Q: The target is glutathione S-transferase kappa from Microstromatales incertae sedis.

Target sequence: MASPAARSRIVLYYDIVSPWSFVAFRTLRAYARLWEKEADLELCPFNLGYVMKQSGNQPPIMVPNKGRWMFEQMKLSSEFFGTPLVKPQEFPFNTFPLQCLLRIIKDKHSSAVLEEATEHFYMRVWGEGKAVRTPEEIKAELNEIAKRGNLGGEKLDVEALLEEAGRKETRTRVNEEAKRIVDEGGAFGAPWIVTTRGSDGKSMHWFGSDRQEQIAHWLNLPYKGPLAGTSTSQQPKL

Starting minibinder: MEIRVLKKQRFDGKYPLIIRYRPDDSDEWSEAFVVATDDDVEVVWTADDDLEEELLSALKRNLGRLNGLPVVR

Structure prediction before any mutation:
């Protein structure tokens, strides 16, 4: 009896502040579902500000042409990838508390719960153009997530999650993880994607929201276009 | 608190700044990315988040002057 090949692994490093990491989140989630017998997706919230500083990069709006180009592309990218993108009035803002919260959710809960929370915050910020930055705003959104019935029976202890996310050791750990991804992994921005191919154990890293076809090719997996997760049959709009 | 501007820009009616800062009783500089308008300022990222509240207070006290600070190297 032939043994099946080992599963491939896809790790997405993301920050809610990045619209392109939202695009990557949506498309990689769709492909992970399509490839569920072949590959696993791991979500890793990180601190993009730390990544840029540690690598010698800078925020895109420090290069005005890059900032203008980014916002010029958002409408087309939203249509092409099927990911809602609205230019927020308050951008950028400090998402580090959100990243720490998501990191603690990753520790305490299933990947499905982390996916749901990640989708929720991305939709508020990029789908609706709202900043979620004060403790009161973050708590209100986390309470909304906790009320949903789609958490697979898991319950969120909102106060406990927020308390742990705010601890110095949590903030230090998230930044140490970001430092390692830069120093050892070569990261310089978001989305940052690391793939490990199950057939030979080799790894490759990727930058950008538009690498899905190259990733599929490298993993020897089928590619079904940028809209694979948004099937043409009767999917509700958010 | 002492604040020095490393880079500054104008974008979309805002004044993004990369700064270094230190408390008056420290020789150690930290870095931050801040975004200011005529009316407000936000610390988007800082290397030393224990100092974020003190930094934000200092930035708000100097809000009308931030765009005019000289860039240092």
């Amino acid at each position: 009896m032939a043994s099946p090949a080992a599963r491939s692994r896809i790790v997405l490093y993301y920050d809610i502040v990045s619209p392109w990491s939202f695009v990557a989140f949506r498309t990689l989630r769709a492909y992970a579902r399509l490839w569920e017998k072949e590959a696993d997706l791991e979500l890793c919230p990180f601190n993009l500000g730390y990544v840029m500083k540690q690598s010698g990069n800078q925020p895109p709006i420090m290069v005005p042409n890059k900032g203008r180009w980014m916002f010029e592309q958002m409408k087309l990218s939203s249509e092409f990838f099927g990911t809602p993108l609205v230019k927020p009035q308050e951008f950028p803002f400090n998402t580090f508390p959100l990243q720490c919260l998501l990191r603690i959710i990753k520790d305490k809960h299933s990947s499905a719960v982390l996916e749901e929370a990640t989708e929720h915050f991305y939709m508020r910020v990029w789908g609706e153009g709202k900043a979620v930055r004060t403790p009161e705003e973050i708590k209100a959104e986390l309470n909304e997530i906790a009320k949903r019935g789609n958490l697979g029976g898991e319950k969120l202890d909102v106060e406990a999650l927020l308390e742990e996310a705010g601890r110095k050791e949590t903030r230090t750990r998230v930044n140490e993880e970001a430092k390692r991804i830069v120093d050892e992994g070569g990261a310089f921005g978001a989305p940052w994607i690391v793939t490990t191919r199950g057939s030979d154990g080799k790894s490759m890293h990727w930058f950008g929201s538009d690498r899905q076809e190259q990733i599929a090719h490298w993993l020897n997996l089928p590619y079904k276009g940028p809209l694979a997760g948004t099937s043409t049959s009767q999917q509700p709009k958010l | 608190m002492e604040i020095r501007v490393l880079k500054k820009q104008r974008f979309d009616g805002k004044y993004p700044l990369i700064i270094r800062y230190r408390p008056d009783d420290s020789d150690e500089w930290s870095e931050a990315f801040v975004v200011a308008t005529d009316d407000d300022v936000e610390v988007v990222w800082t290397a030393d988040d224990d100092l974020e509240e003190e930094l934000l207070s200092a930035l708000k006290r100097n809000l009308g002057r931030l765009n005019g600070l000289p860039v240092v190297r």

A: Every structure and binding outcome here is computed, not measured.

Q: The first trial edits the binder with L to Q at position 17 and F to M at position 33. True or false: it outperforms the starting baseline.

A: False, it is predicted to underperform. On strand 3, binder F33 lies against target P59, I61, M62 and P92, and methionine loses M62 and P92. Position 17 only grazes the target either way, so the missing ring is the likelier cause.

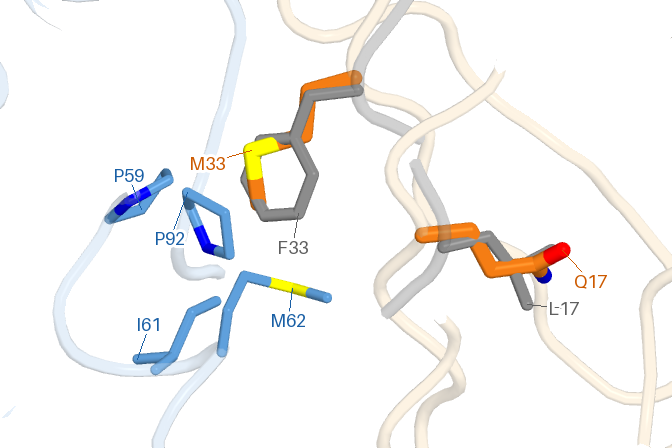
F to M at position 33 and L to Q at position 17, old side chains gray and new orange, with target P59, I61, M62 and P92 blue. Dashes in these pictures mark polar contacts in a single prediction; the discussion ignores those that don't recur across predictions.

Q: Do I to S at position 18 and D to A at position 49 damage the interface?

A: Yes, predicted binding suffers. Serine on strand 2 gives up hydrophobic contact with target M62, while alanine in helix 1 loses salt bridges to target K168 and R171. Either loss could matter.

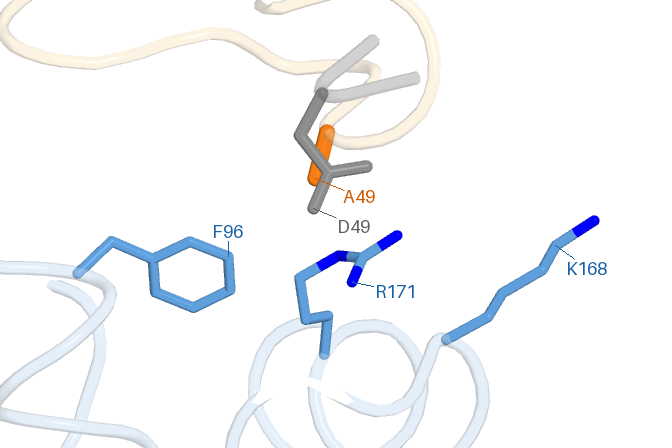
D to A at position 49, with target F96, K168 and R171.

Q: Would E to R at position 42 and A to M at position 47 strengthen the grip?

A: Yes, modelled binding strengthens, and both edits enter the baseline. On strand 4, arginine trades contacts with target F93, N94 and R133 for a salt bridge to E90. The longer loop methionine reaches target Y50 and K53, where alanine has no steady contact. Neither edit can take sole credit.

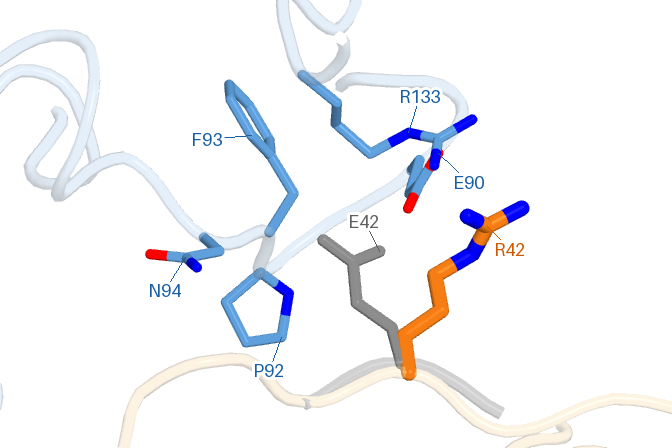
E to R at position 42, with target E90, F93, N94 and R133.

Q: True or false: V to Y at position 44 with D to V at position 49 beats this baseline.

A: False, it is predicted to bind far worse. Tyrosine on strand 4 keeps contact with target P92 and F93 and adds a backbone hydrogen bond, but binder V49 loses the salt bridge to target R171 and most contact with F96. That loss or tyrosine's bulk may be responsible.

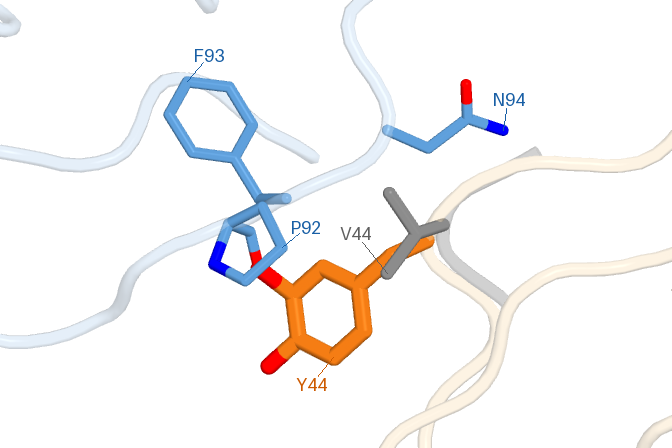
V to Y at position 44, with target P92, F93 and N94.

Q: Can you tell me whether I to L at position 18 and R to E at position 42 harm the interface?

A: No harm is predicted: binding holds and the baseline stays. Leucine keeps target M62 and adds P59, while glutamate swaps its salt-bridge partner from target E90 back to R133. Position 42 seems to accept either charge because each finds a partner.

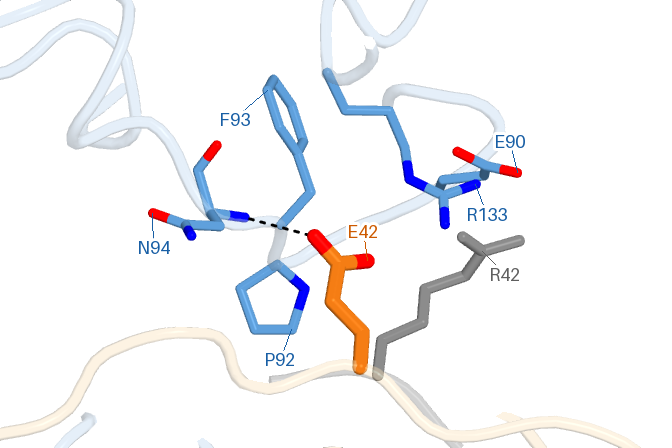
R to E at position 42, with target E90, F93, N94 and R133.

Q: Would L to Q at position 17 and D to T at position 49 tighten binding?

A: No, computed binding stays roughly where it is. Threonine keeps target F96 and replaces the R171 salt bridge with a hydrogen bond, so a polar contact may suffice. Binder Q17 is tolerated here, which further implicates position 33 in the first trial.

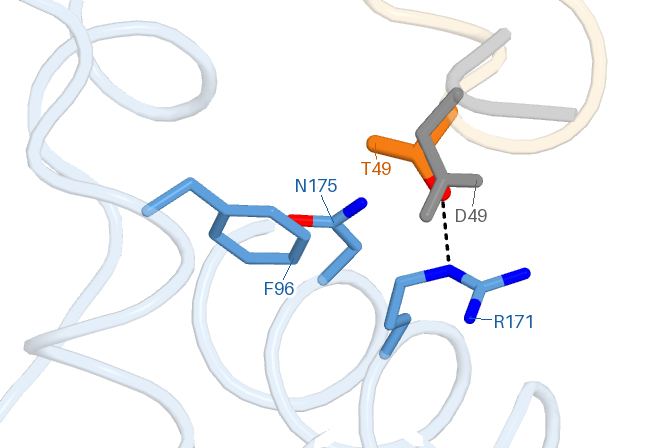
D to T at position 49, with target F96, R171 and N175.

Q: True or false: K to R at position 7 with E to R at position 52 outperforms the baseline.

A: False, the two are predicted to tie. Binder R7, on strand 1, loses the hydrogen bond to target Q58. In helix 1, R52 still hydrogen-bonds to target N94, whose neutral amide can partner either charge.

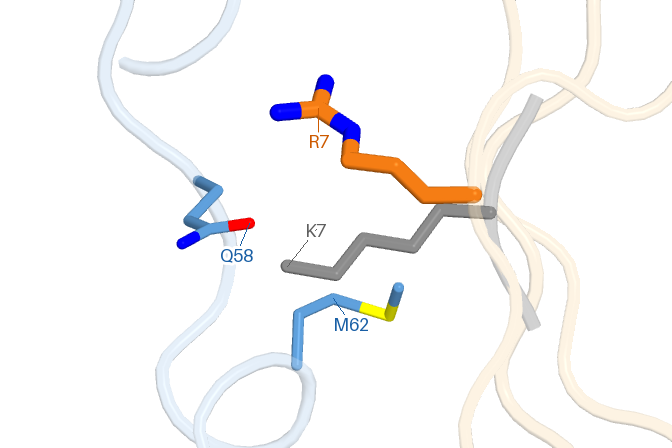
K to R at position 7, with target Q58 and M62.

Q: Do R to V at position 10 and V to H at position 43 hurt the interface?

A: Yes, predicted binding suffers greatly. Loop position 10 only skims target P64 either way. Histidine on strand 4 newly presses against target P92, F93 and N94, but binder P16, R42 and V44 lose packing, suggesting that it shifts how the binder sits.

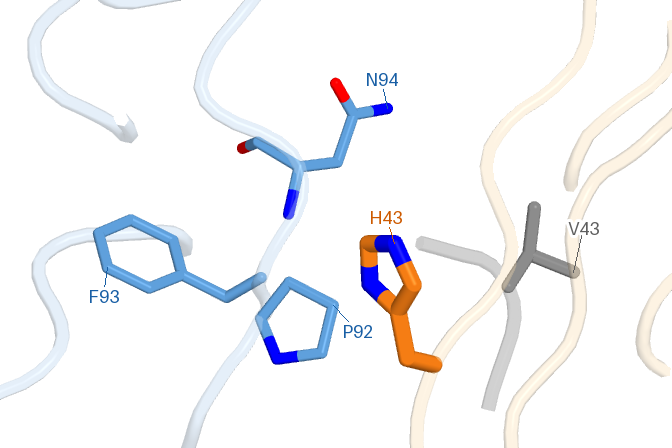
V to H at position 43, with the old binder laid onto the new pose beside target P92, F93 and N94.

Q: Would E to R at position 31 and F to Y at position 33 improve the grip?

A: No, the modelled grip weakens. Arginine on strand 3 removes the salt bridge to target K53 and brings a like charge near it. Tyrosine leaves target I61, M62 and P92 for G49, M52 and the K53 backbone, perhaps to satisfy its hydroxyl.

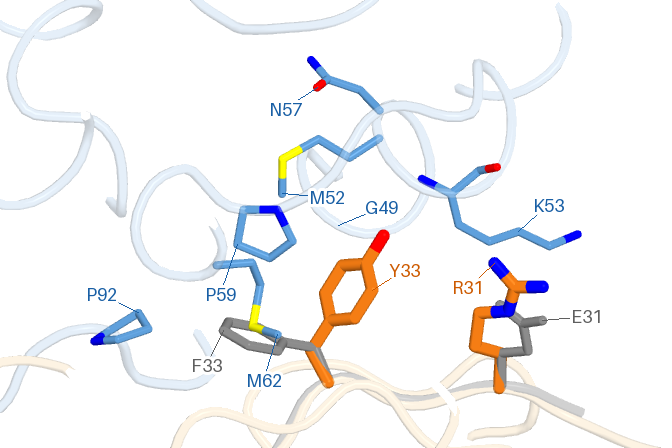
F to Y at position 33 and E to R at position 31, with target G49, M52, K53 and P59.

Q: True or false: F to I at position 11 with D to G at position 12 binds better than the baseline.

A: False, it is expected to underperform. In this binder loop, isoleucine keeps target G67 and gains P64 but loses the ring's contacts with I61, R68 and F71. Glycine removes the salt bridge to target K87. Both plausibly contribute.

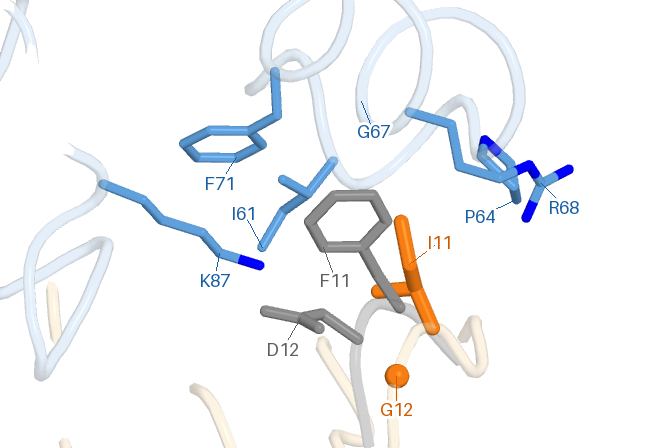
F to I at position 11 and D to G at position 12, with target I61, R68, F71 and K87.

Q: Do I to W at position 18 and V to T at position 35 damage binding?

A: No, predicted binding holds, and the baseline stays. Tryptophan meets target K53 and P59 instead of M62, while threonine, shaped like valine, keeps target P92. The new contacts may offset packing lost elsewhere.

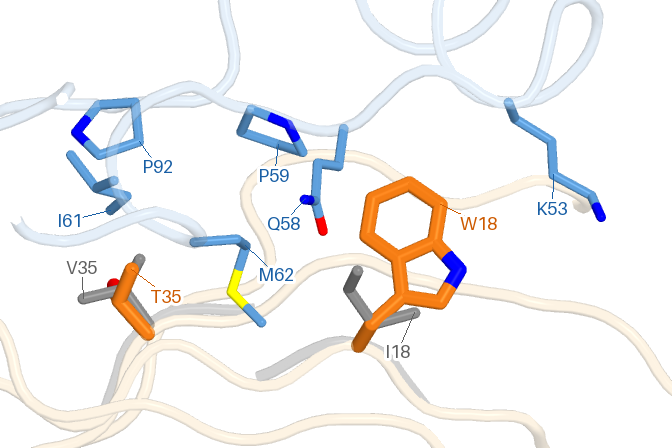
I to W at position 18 and V to T at position 35, with target K53, P59, M62 and P92.

Q: Would E to D at position 31 and F to K at position 33 strengthen binding?

A: No, predicted binding is far weaker. The binder cannot be placed reliably, so its new contacts are unknown. Lysine would plausibly put a charge in the hydrophobic patch around target I61 and M62, and the shorter aspartate might miss target K53.

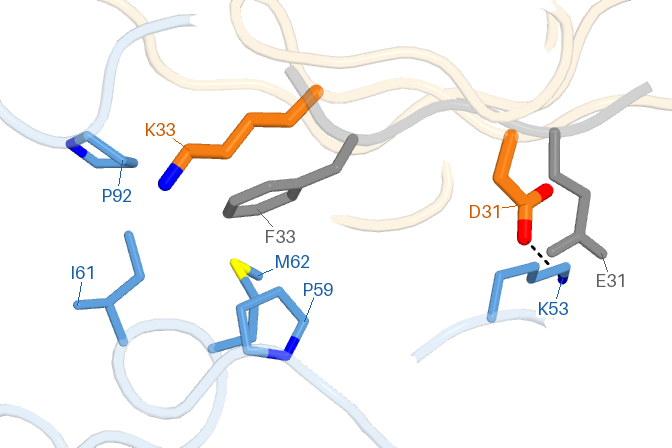
F to K at position 33 and E to D at position 31, with target K53, P59, I61, M62 and P92.

Q: True or false: W to E at position 45 with D to T at position 49 outdoes the baseline.

A: False, it is predicted to bind worse. On strand 4, tryptophan covers target G49 and K53, while glutamate keeps only G49. Binder T49 again hydrogen-bonds to target R171, as in its earlier tie, so the lost ring is the likelier cause.

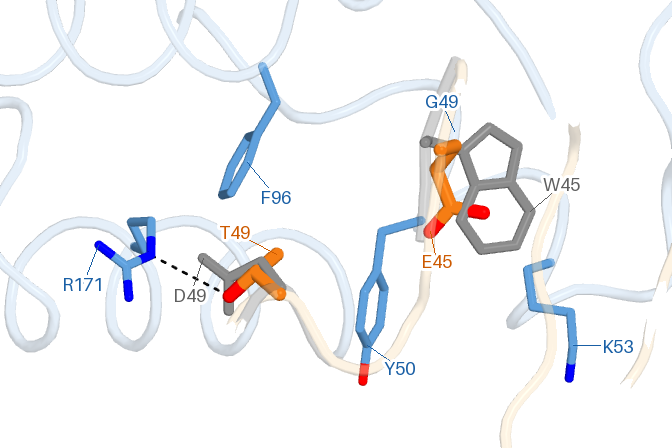
W to E at position 45 and D to T at position 49, with target G49, K53, F96 and R171.

Q: Can you tell me whether F to M at position 33 and V to L at position 44 damage the interface?

A: Yes, computed binding suffers badly. Methionine again loses target P92, as does binder V35. Leucine keeps target P92 and F93, yet both trials that enlarge position 44 fall steeply, hinting at limited room.

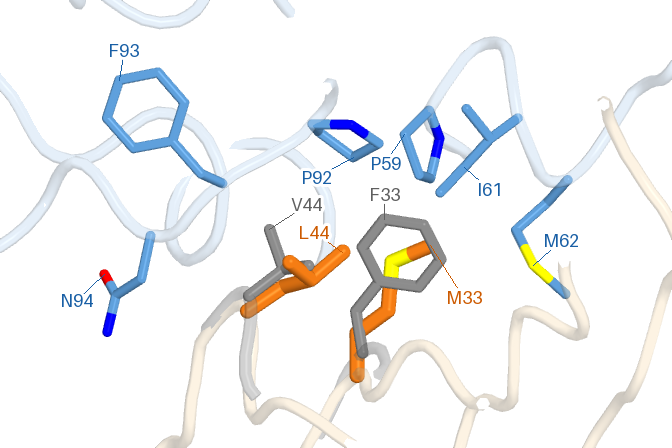
F to M at position 33 and V to L at position 44, with target P59, I61, M62, P92 and F93.

Q: Would K to R at position 7 and R to Y at position 10 firm up the grip?

A: No, predicted binding stays about level. Arginine keeps the hydrogen bond to target Q58 this time, and position 10 still only brushes target P64. Binder R10 seems dispensable, which points to H43 in the earlier steep drop.

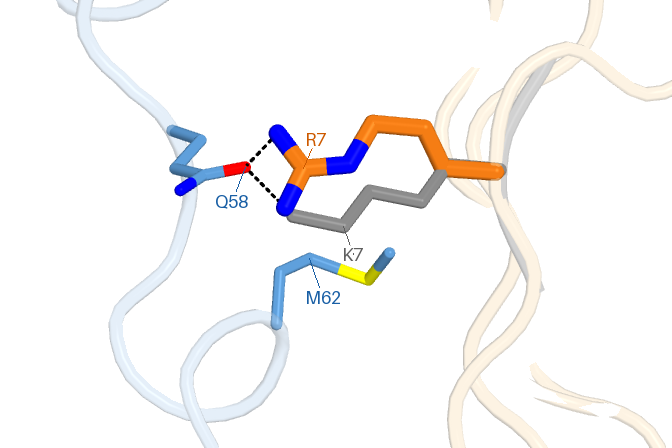
K to R at position 7, with target Q58 and M62.

Q: True or false: D to V at position 50 with E to D at position 52 outperforms the baseline.

A: False, it is predicted to underperform. In helix 1, valine loses salt bridges to target K168 and R171, and the shorter aspartate loses the hydrogen bond to target N94. Binder D49 also loses its salt bridge, so weaker charge pairing is a plausible cause.

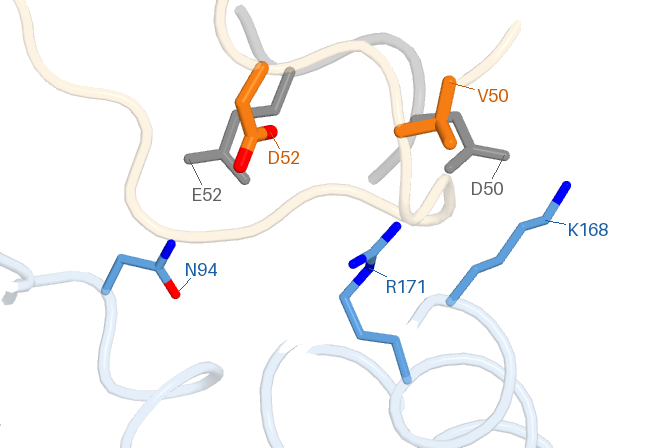
D to V at position 50 and E to D at position 52, with target N94, K168 and R171.

Q: Do E to P at position 53 and V to L at position 71 harm the interface?

A: No, binding is predicted to benefit, and both edits join the baseline. Neither position 53 in helix 1 nor position 71 in a loop steadily touches the target before or after, so contacts do not explain the gain.

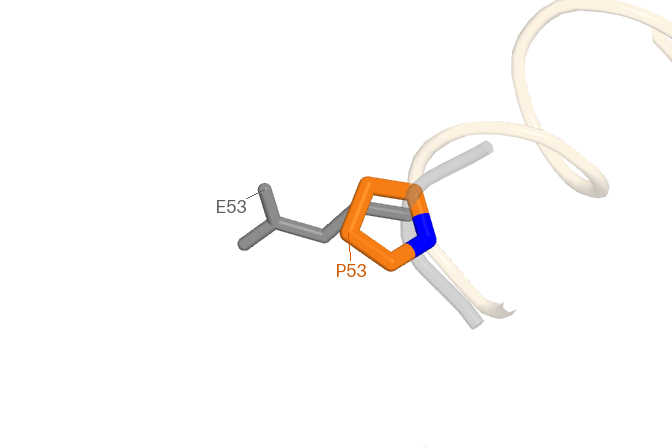
E to P at position 53, with no target residue close enough to draw.

Q: Which design is best overall?

A: This latest baseline, predicted to bind better than the start, with a confidently modelled interface. It carries E to R at position 42, A to M at position 47, E to P at position 53 and V to L at position 71.

Final sequence: MEIRVLKKQRFDGKYPLIIRYRPDDSDEWSEAFVVATDDDVRVVWTMDDDLEPELLSALKRNLGRLNGLPLVR

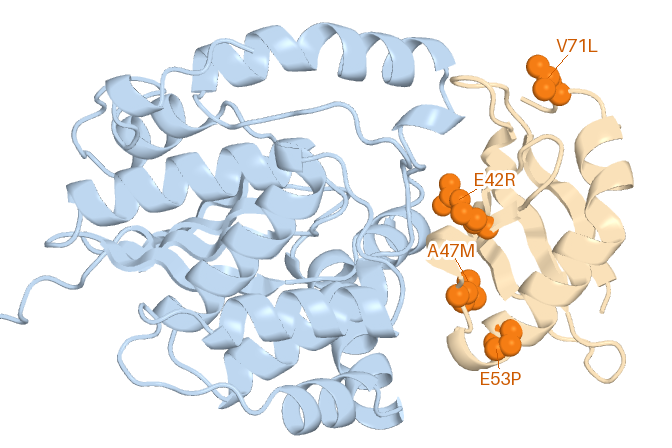
The final complex, target pale blue and binder pale orange, with side chains that differ from the start as orange spheres.

Q: What does this target want from a binder?

A: The predictions favor aromatic binder residues: F33 against target P59, I61, M62 and P92, F11 against target I61, G67, R68 and F71, and W45 against target G49 and K53, with binder M47 alongside. Compact valines suit binder positions 43 and 44, near target P92 to N94.

Around these, they favor complementary charges: binder E31 with target K53, binder D12 with target K87, and binder D49 and D50 by target K168 and R171. Position 49 tolerates threonine, positions 42 and 52 either charge, and position 18 other large hydrophobic side chains.

Because the edits come in pairs, these preferences are inferences. The predictions disfavor replacing those aromatic rings, enlarging positions 43 or 44, and putting nonpolar residues at positions 49 or 50.